# Substitutions in a minibinder against a Gilvibacter sigma factor sensor

The target was the sensor of ECF-type sigma factor from Gilvibacter, possibly a single domain of it.

Target sequence: MKKFYYILLLSFMLIGFSADAQRQRPNPGEIEAQKTAFITNNLDLTPEQAQKFWPIYNASEKRMESIRRQQREALMKVRLNGGAVSDSEAWDLIENLMSWEQSMLDERKNLVAQLKGVVTPQQILKLKRAEEEFKRRLLQAMQRRRKN

Starting binder: MTDEEFEIKVYAQLLASGKITVEELAAMPDFGFDDLFALYEAYDEIDPDDVLFPGMTPEEREALLDRAEDVLESLLGDEEDEE

The predicted pose of the binder on its target:
Amino acid sequence: MKKFYYILLLSFMLIGFSADAQRQRPNPGEIEAQKTAFITNNLDLTPEQAQKFWPIYNASEKRMESIRRQQREALMKVRLNGGAVSDSEAWDLIENLMSWEQSMLDERKNLVAQLKGVVTPQQILKLKRAEEEFKRRLLQAMQRRRKN
Amino acid sequence: MTDEEFEIKVYAQLLASGKITVEELAAMPDFGFDDLFALYEAYDEIDPDDVLFPGMTPEEREALLDRAEDVLESLLGDEEDEE
């Protein structure tokens, strides 16, 4: 979808050399517990399934986080050059974008493979929607919090 | 400023300006739970009207965003388009 790439590339193309250095502490475990409860309930995981699912899922999320961080590091190098993109840099960016999309897909396939025999395929089919719905709900709560 | 802190500010300002909806952000493949939690905890401290690029006028910023969109579509090519 064009809107997803538009937003990603706009953040890439907007160069900021001067931003307030602000240390962010990791979020407390309350939101993580809410994510765990929401996904467990929306997939209808049994207690036995959840005990096996969550270590597998959490390890996959850490690997996905690492892949996203690598992509961000490469994008930052272009930002430090003032946002100008030569033909050579544009070709490198094209290759990196495709490579990181492939890496994200490969990790999702690995997750699905590790979940075979742990949960049902019907539960796996619900996973992406459950993830997106949790994110949507938390983002809405975030926006309502500021407005009130 | 870290790369994560910069992206969180960008997401916050895109939401506040209406350039992205909550539904669109929640569906982005590159917007993970780590980004969500960081944004959620920081959102009240981020000024949605703050200028990420000091010294750039609003008109210049809009032109840059338009050009970036054109460059992106040229680079990525094969995505389904909205009519």

All structures and binding outcomes here were computed from models of the complex, and none was measured.

## Step 1: Leu15Val + Leu25Ile + Leu65Phe

Binder Leu15 grazed target Leu139, Met142 and Gln143, Leu25 rested on target Leu139, and Leu65 had no stable contact. Against the starting baseline, the variant came off worse in predicted binding and was dropped.

Val15 met target Gln143 and Ile25 kept target Leu139, but the pose shifted. Beta-branched residues may have suited these helices less well, though no substitution was tested alone.

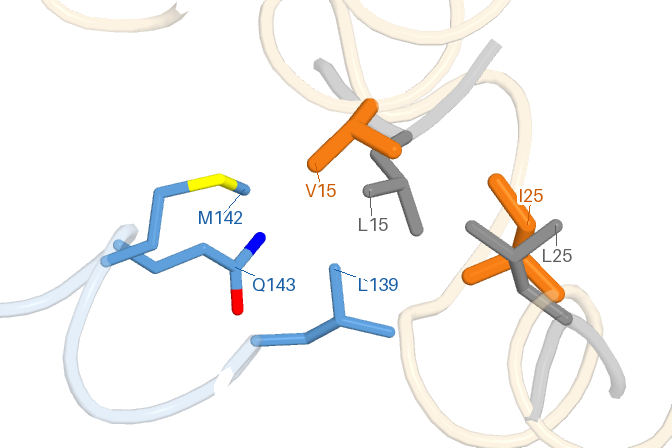
Leu15Val + Leu25Ile beside target Leu139, Met142 and Gln143, with old side chains gray, new ones orange and target residues blue. Each close-up shows one of several predicted models, with close polar atoms joined by dashes; only those that persist from model to model count as bonds in the text.

## Step 2: Glu45Ala + Phe53Ile

Neither Glu45, in the binder's third helix, nor loop residue Phe53 consistently touched the target. Compared with the baseline, the pair was predicted to enhance affinity, and it was carried forward.

The replacements made no lasting contact either, so the interface offered no explanation.

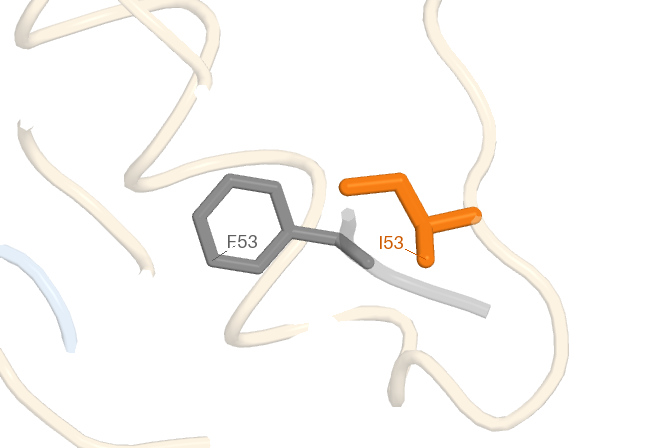
Phe53Ile, with the old binder overlaid on the new pose and no target residue near enough to draw.

## Step 3: Val22Leu + Tyr40Lys

Binder Val22, in helix 2, lay against target Arg136, Leu139 and Gln143. Tyr40, in helix 3, nestled among target Pro26, Ile31, Leu138 and Met142 and hydrogen-bonded to Arg145. The computed outcome was a large loss, so the baseline stayed.

The variant could not be placed reliably on the target. Lysine plausibly sacrificed ring packing while bringing a positive charge near target Arg145, although Leu22 may have contributed.

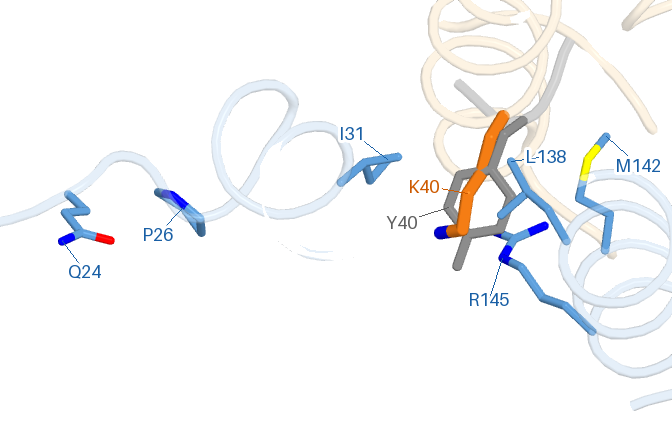
Tyr40Lys among target Pro26, Ile31, Leu138, Met142 and Arg145.

## Step 4: Pro48Leu

Pro48, in the binder loop after helix 3, only brushed target Arg146. Following the substitution, the binder was expected to bind more strongly, and it became the baseline.

Leu48 packed against that arginine. Its longer nonpolar side chain probably reached the arginine's hydrocarbon stem more easily than proline did.

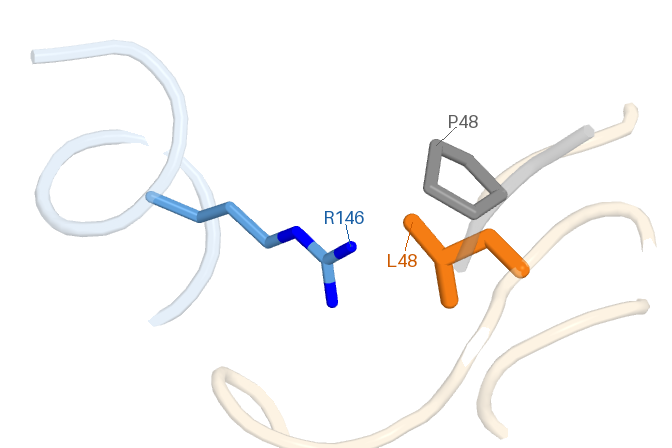
Pro48Leu beside target Arg146.

## Step 5: Glu41Val

Binder Glu41, in helix 3, made slight contact with target Pro28 and Ile31. In the model, the substitution strongly disfavored complex formation, and the baseline was retained.

Val41 skimmed target Pro26 and Pro28 in a shifted pose. Binder Asp3 approached the like-charged target Glu73, while binder Glu23 and Tyr43 lost target Arg136 and Gln143, respectively. The cost may have come from this rearrangement more than from valine's own contacts.

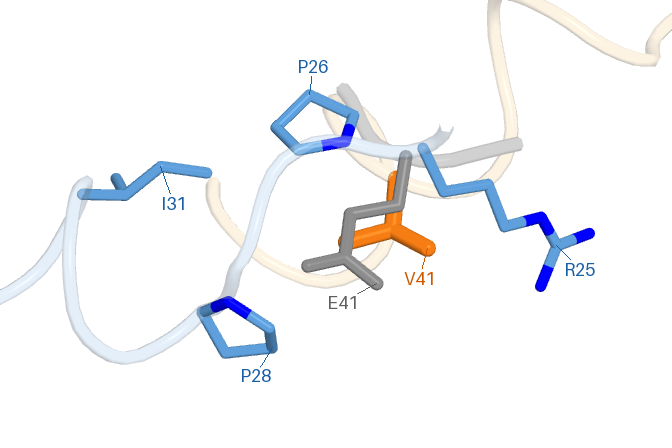
Glu41Val near target Arg25, Pro26, Pro28 and Ile31.

## Step 6: Phe33Ile

Binder Phe33, early in helix 3, was surrounded by target Lys35, Glu61, Glu131, Phe134 and Lys135. Taken on its own, the substitution appeared highly unfavorable for predicted binding and was discarded.

No dependable binding arrangement emerged. Hydrophobicity alone was apparently insufficient: a flat ring may be needed to fill the space between target Phe134 and the stems of its charged neighbors.

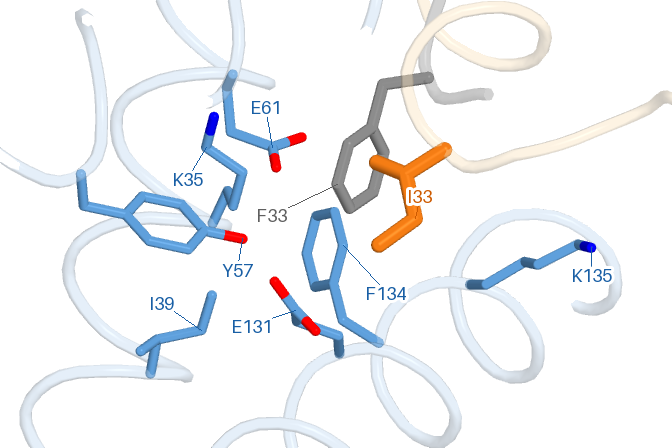
Phe33Ile with target Lys35, Glu61, Glu131, Phe134 and Lys135.

## Step 7: Tyr43Phe + Leu48Glu + Leu64Ala

Binder Tyr43, late in helix 3, touched target Met142, Gln143 and Arg146, with a backbone hydrogen bond to the last. Leu48 leaned on the same arginine, while Leu64, in helix 4, had no regular partner. Variant versus baseline, the predicted advantage went to the baseline by a wide margin.

Phe43 contacted target Met142, Arg145 and Arg146 in a shifted pose, but binder positions 43 and 46 lost their backbone hydrogen bonds to Arg146. Glu48 formed no salt bridge or other lasting contact. A loosened hold on that arginine was a plausible cause.

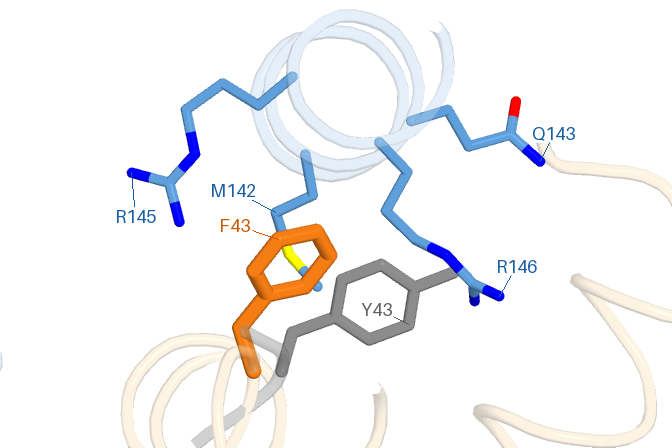
Tyr43Phe beside target Met142, Gln143, Arg145 and Arg146.

## Step 8: Asp30Asn + Tyr43Asn

Asp30, in the binder loop before helix 3, lightly touched target Arg68, Gln71 and Trp100, and Tyr43 covered target Met142, Gln143 and Arg146. Relative to the baseline, the pair was predicted to reduce affinity sharply and was rejected.

The pose moved, and Asn30 remained peripheral. Asn43 kept the backbone hydrogen bond but packed only against target Met142, suggesting that the missing ring mattered. Binder Phe33 also lost target Glu61.

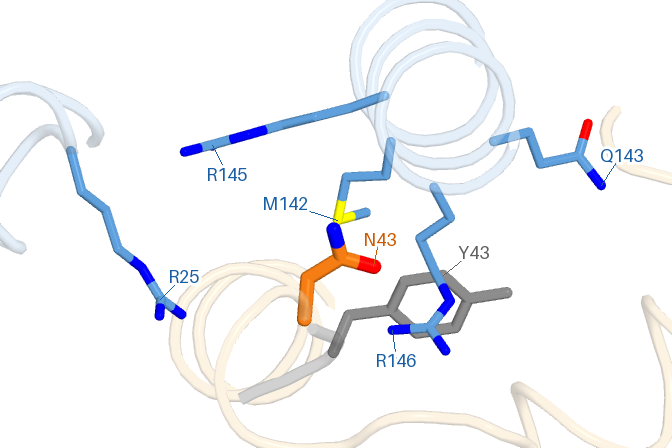
Tyr43Asn near target Met142, Gln143, Arg145 and Arg146.

## Step 9: Phe31Asp + Phe33Gln

Binder loop residue Phe31 sat on target Leu139 and made a backbone hydrogen bond to Lys135, while Phe33 occupied its site beside target Phe134. With the baseline as reference, the modeled result was a heavy loss, and neither substitution was kept.

The binder found no well-defined position. Replacing both rings with polar groups probably removed much of the nonpolar surface anchoring this region.

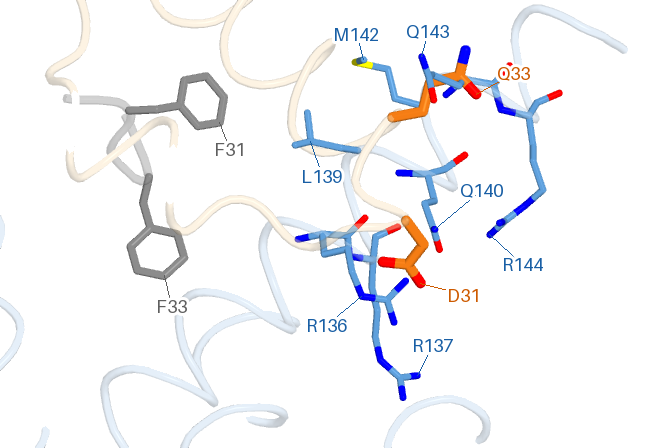
Phe31Asp + Phe33Gln, overlaid on the earlier pose, with target residues including Arg136, Leu139, Met142 and Gln143.

## Step 10: Asp30His + Glu41Val + Val51Pro

Binder Asp30 just reached target Arg68, Gln71 and Trp100, Glu41 grazed target Pro28 and Ile31, and loop residue Val51 had no persistent contact. After these substitutions, the binder was predicted to bind more strongly, and all three entered the baseline.

His30 hydrogen-bonded to target Gln71 and packed against it and Trp100, as a polar ring can. Binder Met1, Asp3 and Phe6 gained contacts with target Arg79, Met76 and Leu75, respectively. Val41 remained marginal and Pro51 unengaged, making histidine the likeliest contributor, though it was never isolated. Glu41Val had been costly alone, so its effect seemed to depend on context.

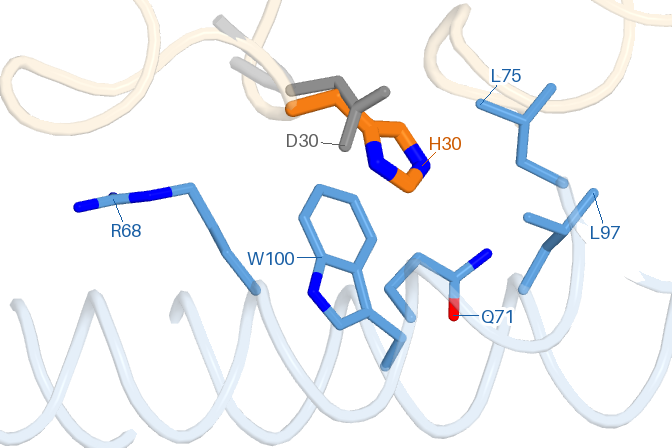
Asp30His with target Arg68, Gln71, Leu75, Leu97 and Trp100.

## Step 11: Ala26Gln + Pro29Lys + Leu72Phe

Binder Ala26, in helix 2, fitted against target Lys135 and Arg136. Loop residue Pro29 lay on target Trp100, and Leu72, in helix 4, brushed target Leu75. The set was computed to disfavor complex formation severely and was dropped.

No trustworthy pose remained. Glutamine may have crowded a tight spot, or lysine may have disturbed the loop, but the effects could not be separated.

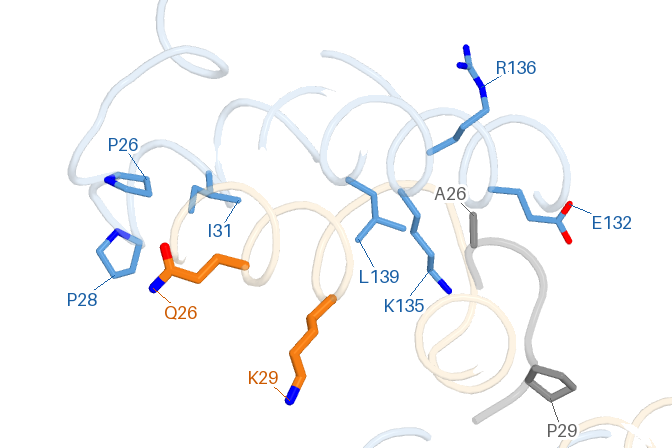
Ala26Gln + Pro29Lys, overlaid on the earlier pose, with target residues including Glu132, Lys135, Arg136 and Leu139.

## Step 12: His30Asp + Tyr43Phe

Binder His30 engaged target Gln71 and Trp100, and Tyr43 engaged target Met142 and Arg146. Taken together, the substitutions appeared to weaken modeled binding greatly, leaving the baseline in place.

The binder adopted a different pose, with Asp30 merely touching target Gln71 and Phe43 disengaged. Losing the histidine ring, the tyrosine hydroxyl or both could have been responsible.

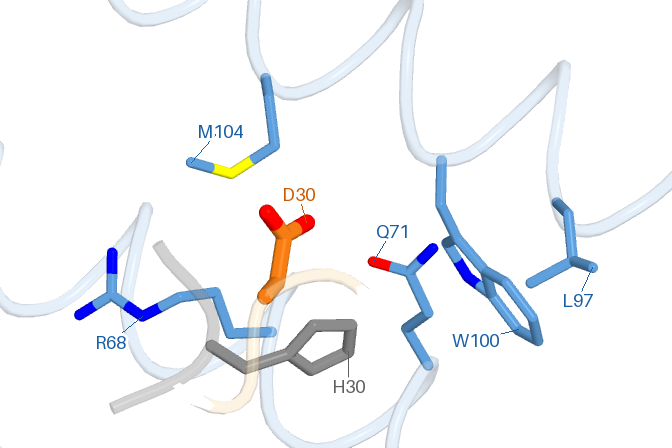
His30Asp with target Arg68, Gln71, Leu97, Trp100 and Met104.

## Step 13: Phe6Leu

Binder Phe6, in helix 1, spanned target Leu75, Met76 and Arg79. In predicted binding, the baseline held the advantage and was retained.

Leu6 reached only target Met76. Binder Glu7 gained a salt bridge to target Arg79, but binder Met1 and Asp3 lost their bonds to it. Leucine was probably too small to cover the patch.

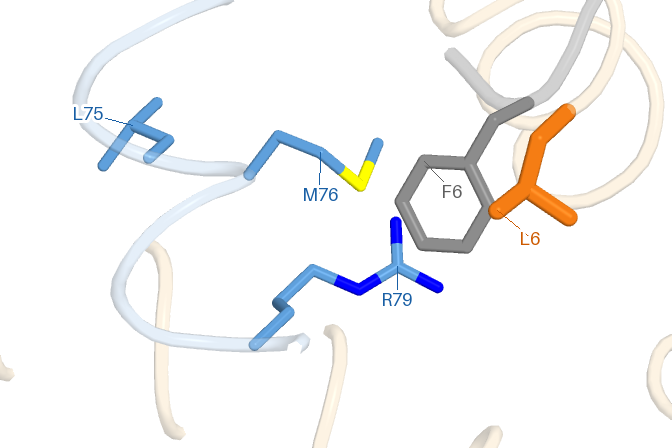
Phe6Leu against target Leu75, Met76 and Arg79.

## Step 14: Asp78Glu

Asp78, in the binder's acidic tail, had no consistent target partner. Compared with the baseline, the substitution was predicted to roughly preserve affinity, and it was not adopted.

Glu78 was equally unengaged, as suited a conservative change outside the interface. Binder Glu23 lost target Arg136 without evident cost.

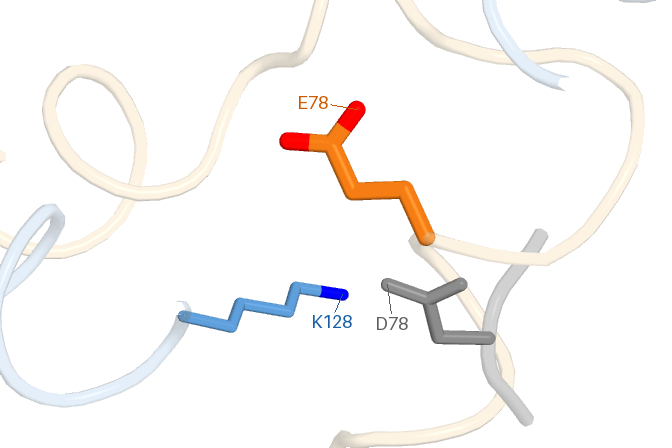
Asp78Glu with target Lys128.

## Step 15: Tyr43Phe + Leu48Glu + Ser74Arg

Binder Tyr43 contacted target Met142 and Arg146, Leu48 shared that arginine, and Ser74, just past helix 4, hydrogen-bonded to target Glu101. The predicted outcome was a large loss, and the baseline stood.

In the new pose, none of the replacements held a contact. Glu48 and Arg74 looked complementary to target Arg146 and Glu101, but opposite charges apparently did not make up for the original fit.

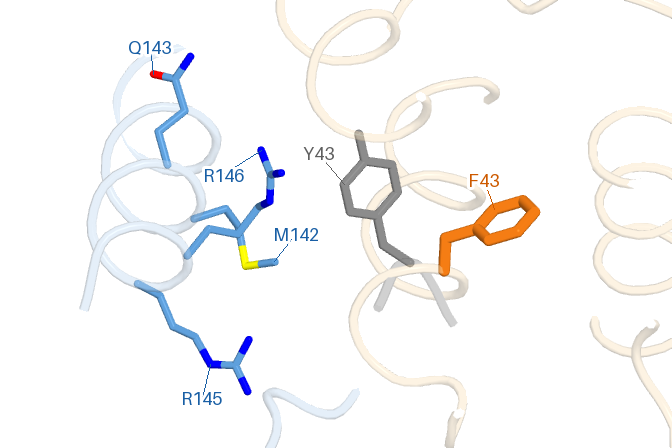
Tyr43Phe with target Met142, Gln143, Arg145 and Arg146.

## Step 16: Asp3Glu + Leu75Trp

Binder Asp3, in helix 1, touched target Met76 and salt-bridged to Arg79. The binder's own Leu75, in the tail, rested on target Ile94 and Leu97, with a backbone hydrogen bond to Glu101. Following these substitutions, binding was expected to be far weaker, and both were discarded.

The binder sat differently, with Glu3 pairing with target Arg69 and Trp75 lacking a stable partner. Tryptophan may have been too bulky, though the longer acid could also have contributed.

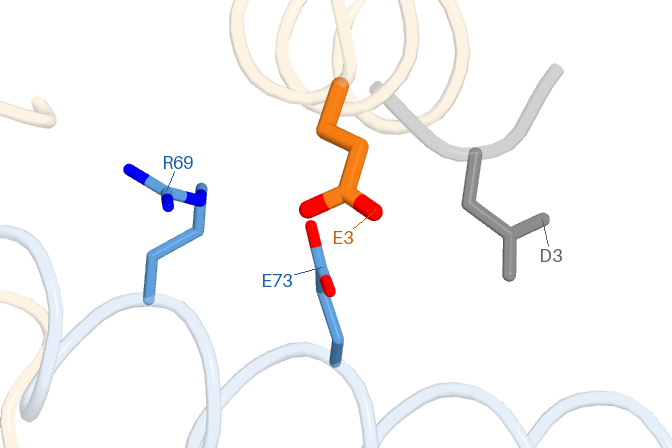
Asp3Glu near target Arg69 and Glu73, with the old binder overlaid on the new pose.

## Step 17: Phe33Lys

Binder Phe33 still sat among target Lys35, Glu61, Glu131, Phe134 and Lys135. By prediction, lysine strongly disfavored complex formation, and it was not kept.

Lys33 salt-bridged to target Glu132 in a different pose. As with isoleucine and glutamine, the missing aromatic ring was the likely problem.

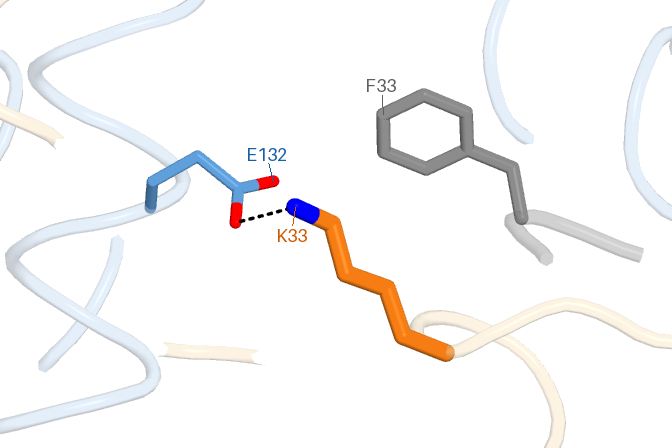
Phe33Lys beside target Glu132, with the old binder overlaid on the new pose.

## The final design and what this target wants

The best design came from step 10 and was predicted to bind far better than the start. It carried Asp30His + Glu41Val + Glu45Ala + Pro48Leu + Val51Pro + Phe53Ile.

Final binder: MTDEEFEIKVYAQLLASGKITVEELAAMPHFGFDDLFALYVAYDAIDLDDPLIPGMTPEEREALLDRAEDVLESLLGDEEDEE

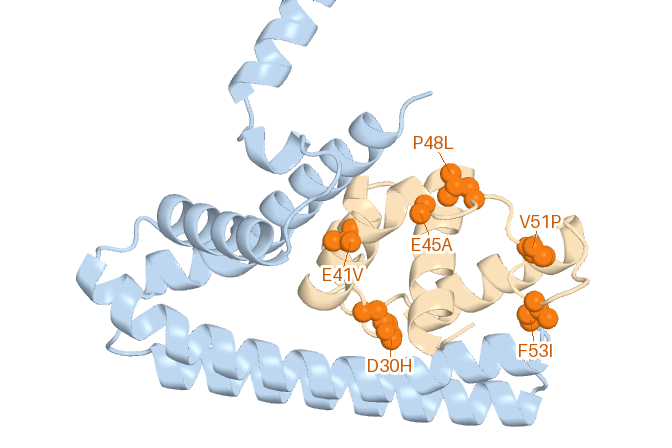
The final complex, with the target pale blue, the binder pale orange and side chains that differ from the start as orange spheres.

The predictions favored an aromatic and aliphatic face on binder helix 3 (Phe33, Leu36, Phe37, Tyr40 and Tyr43) against target Ile31, Phe134, Leu138 and Met142. Evidence for a ring was clearest at position 33, while the tyrosines were only changed alongside other residues. Around this face, binder Asp34, Asp35 and Asp44 paired with target arginines, though they were never varied.

The models also favored binder Phe6 across target Leu75, Met76 and Arg79, and binder Leu48 against target Arg146. More tentatively, they favored binder His30 beside target Gln71 and Trp100, and keeping the binder's Ala26, Pro29, Phe31, Ser74 and Leu75.

They argued against shrinking interface aromatics, trading packing for a seemingly complementary charge, or assuming that a substitution behaves the same alone and in combination.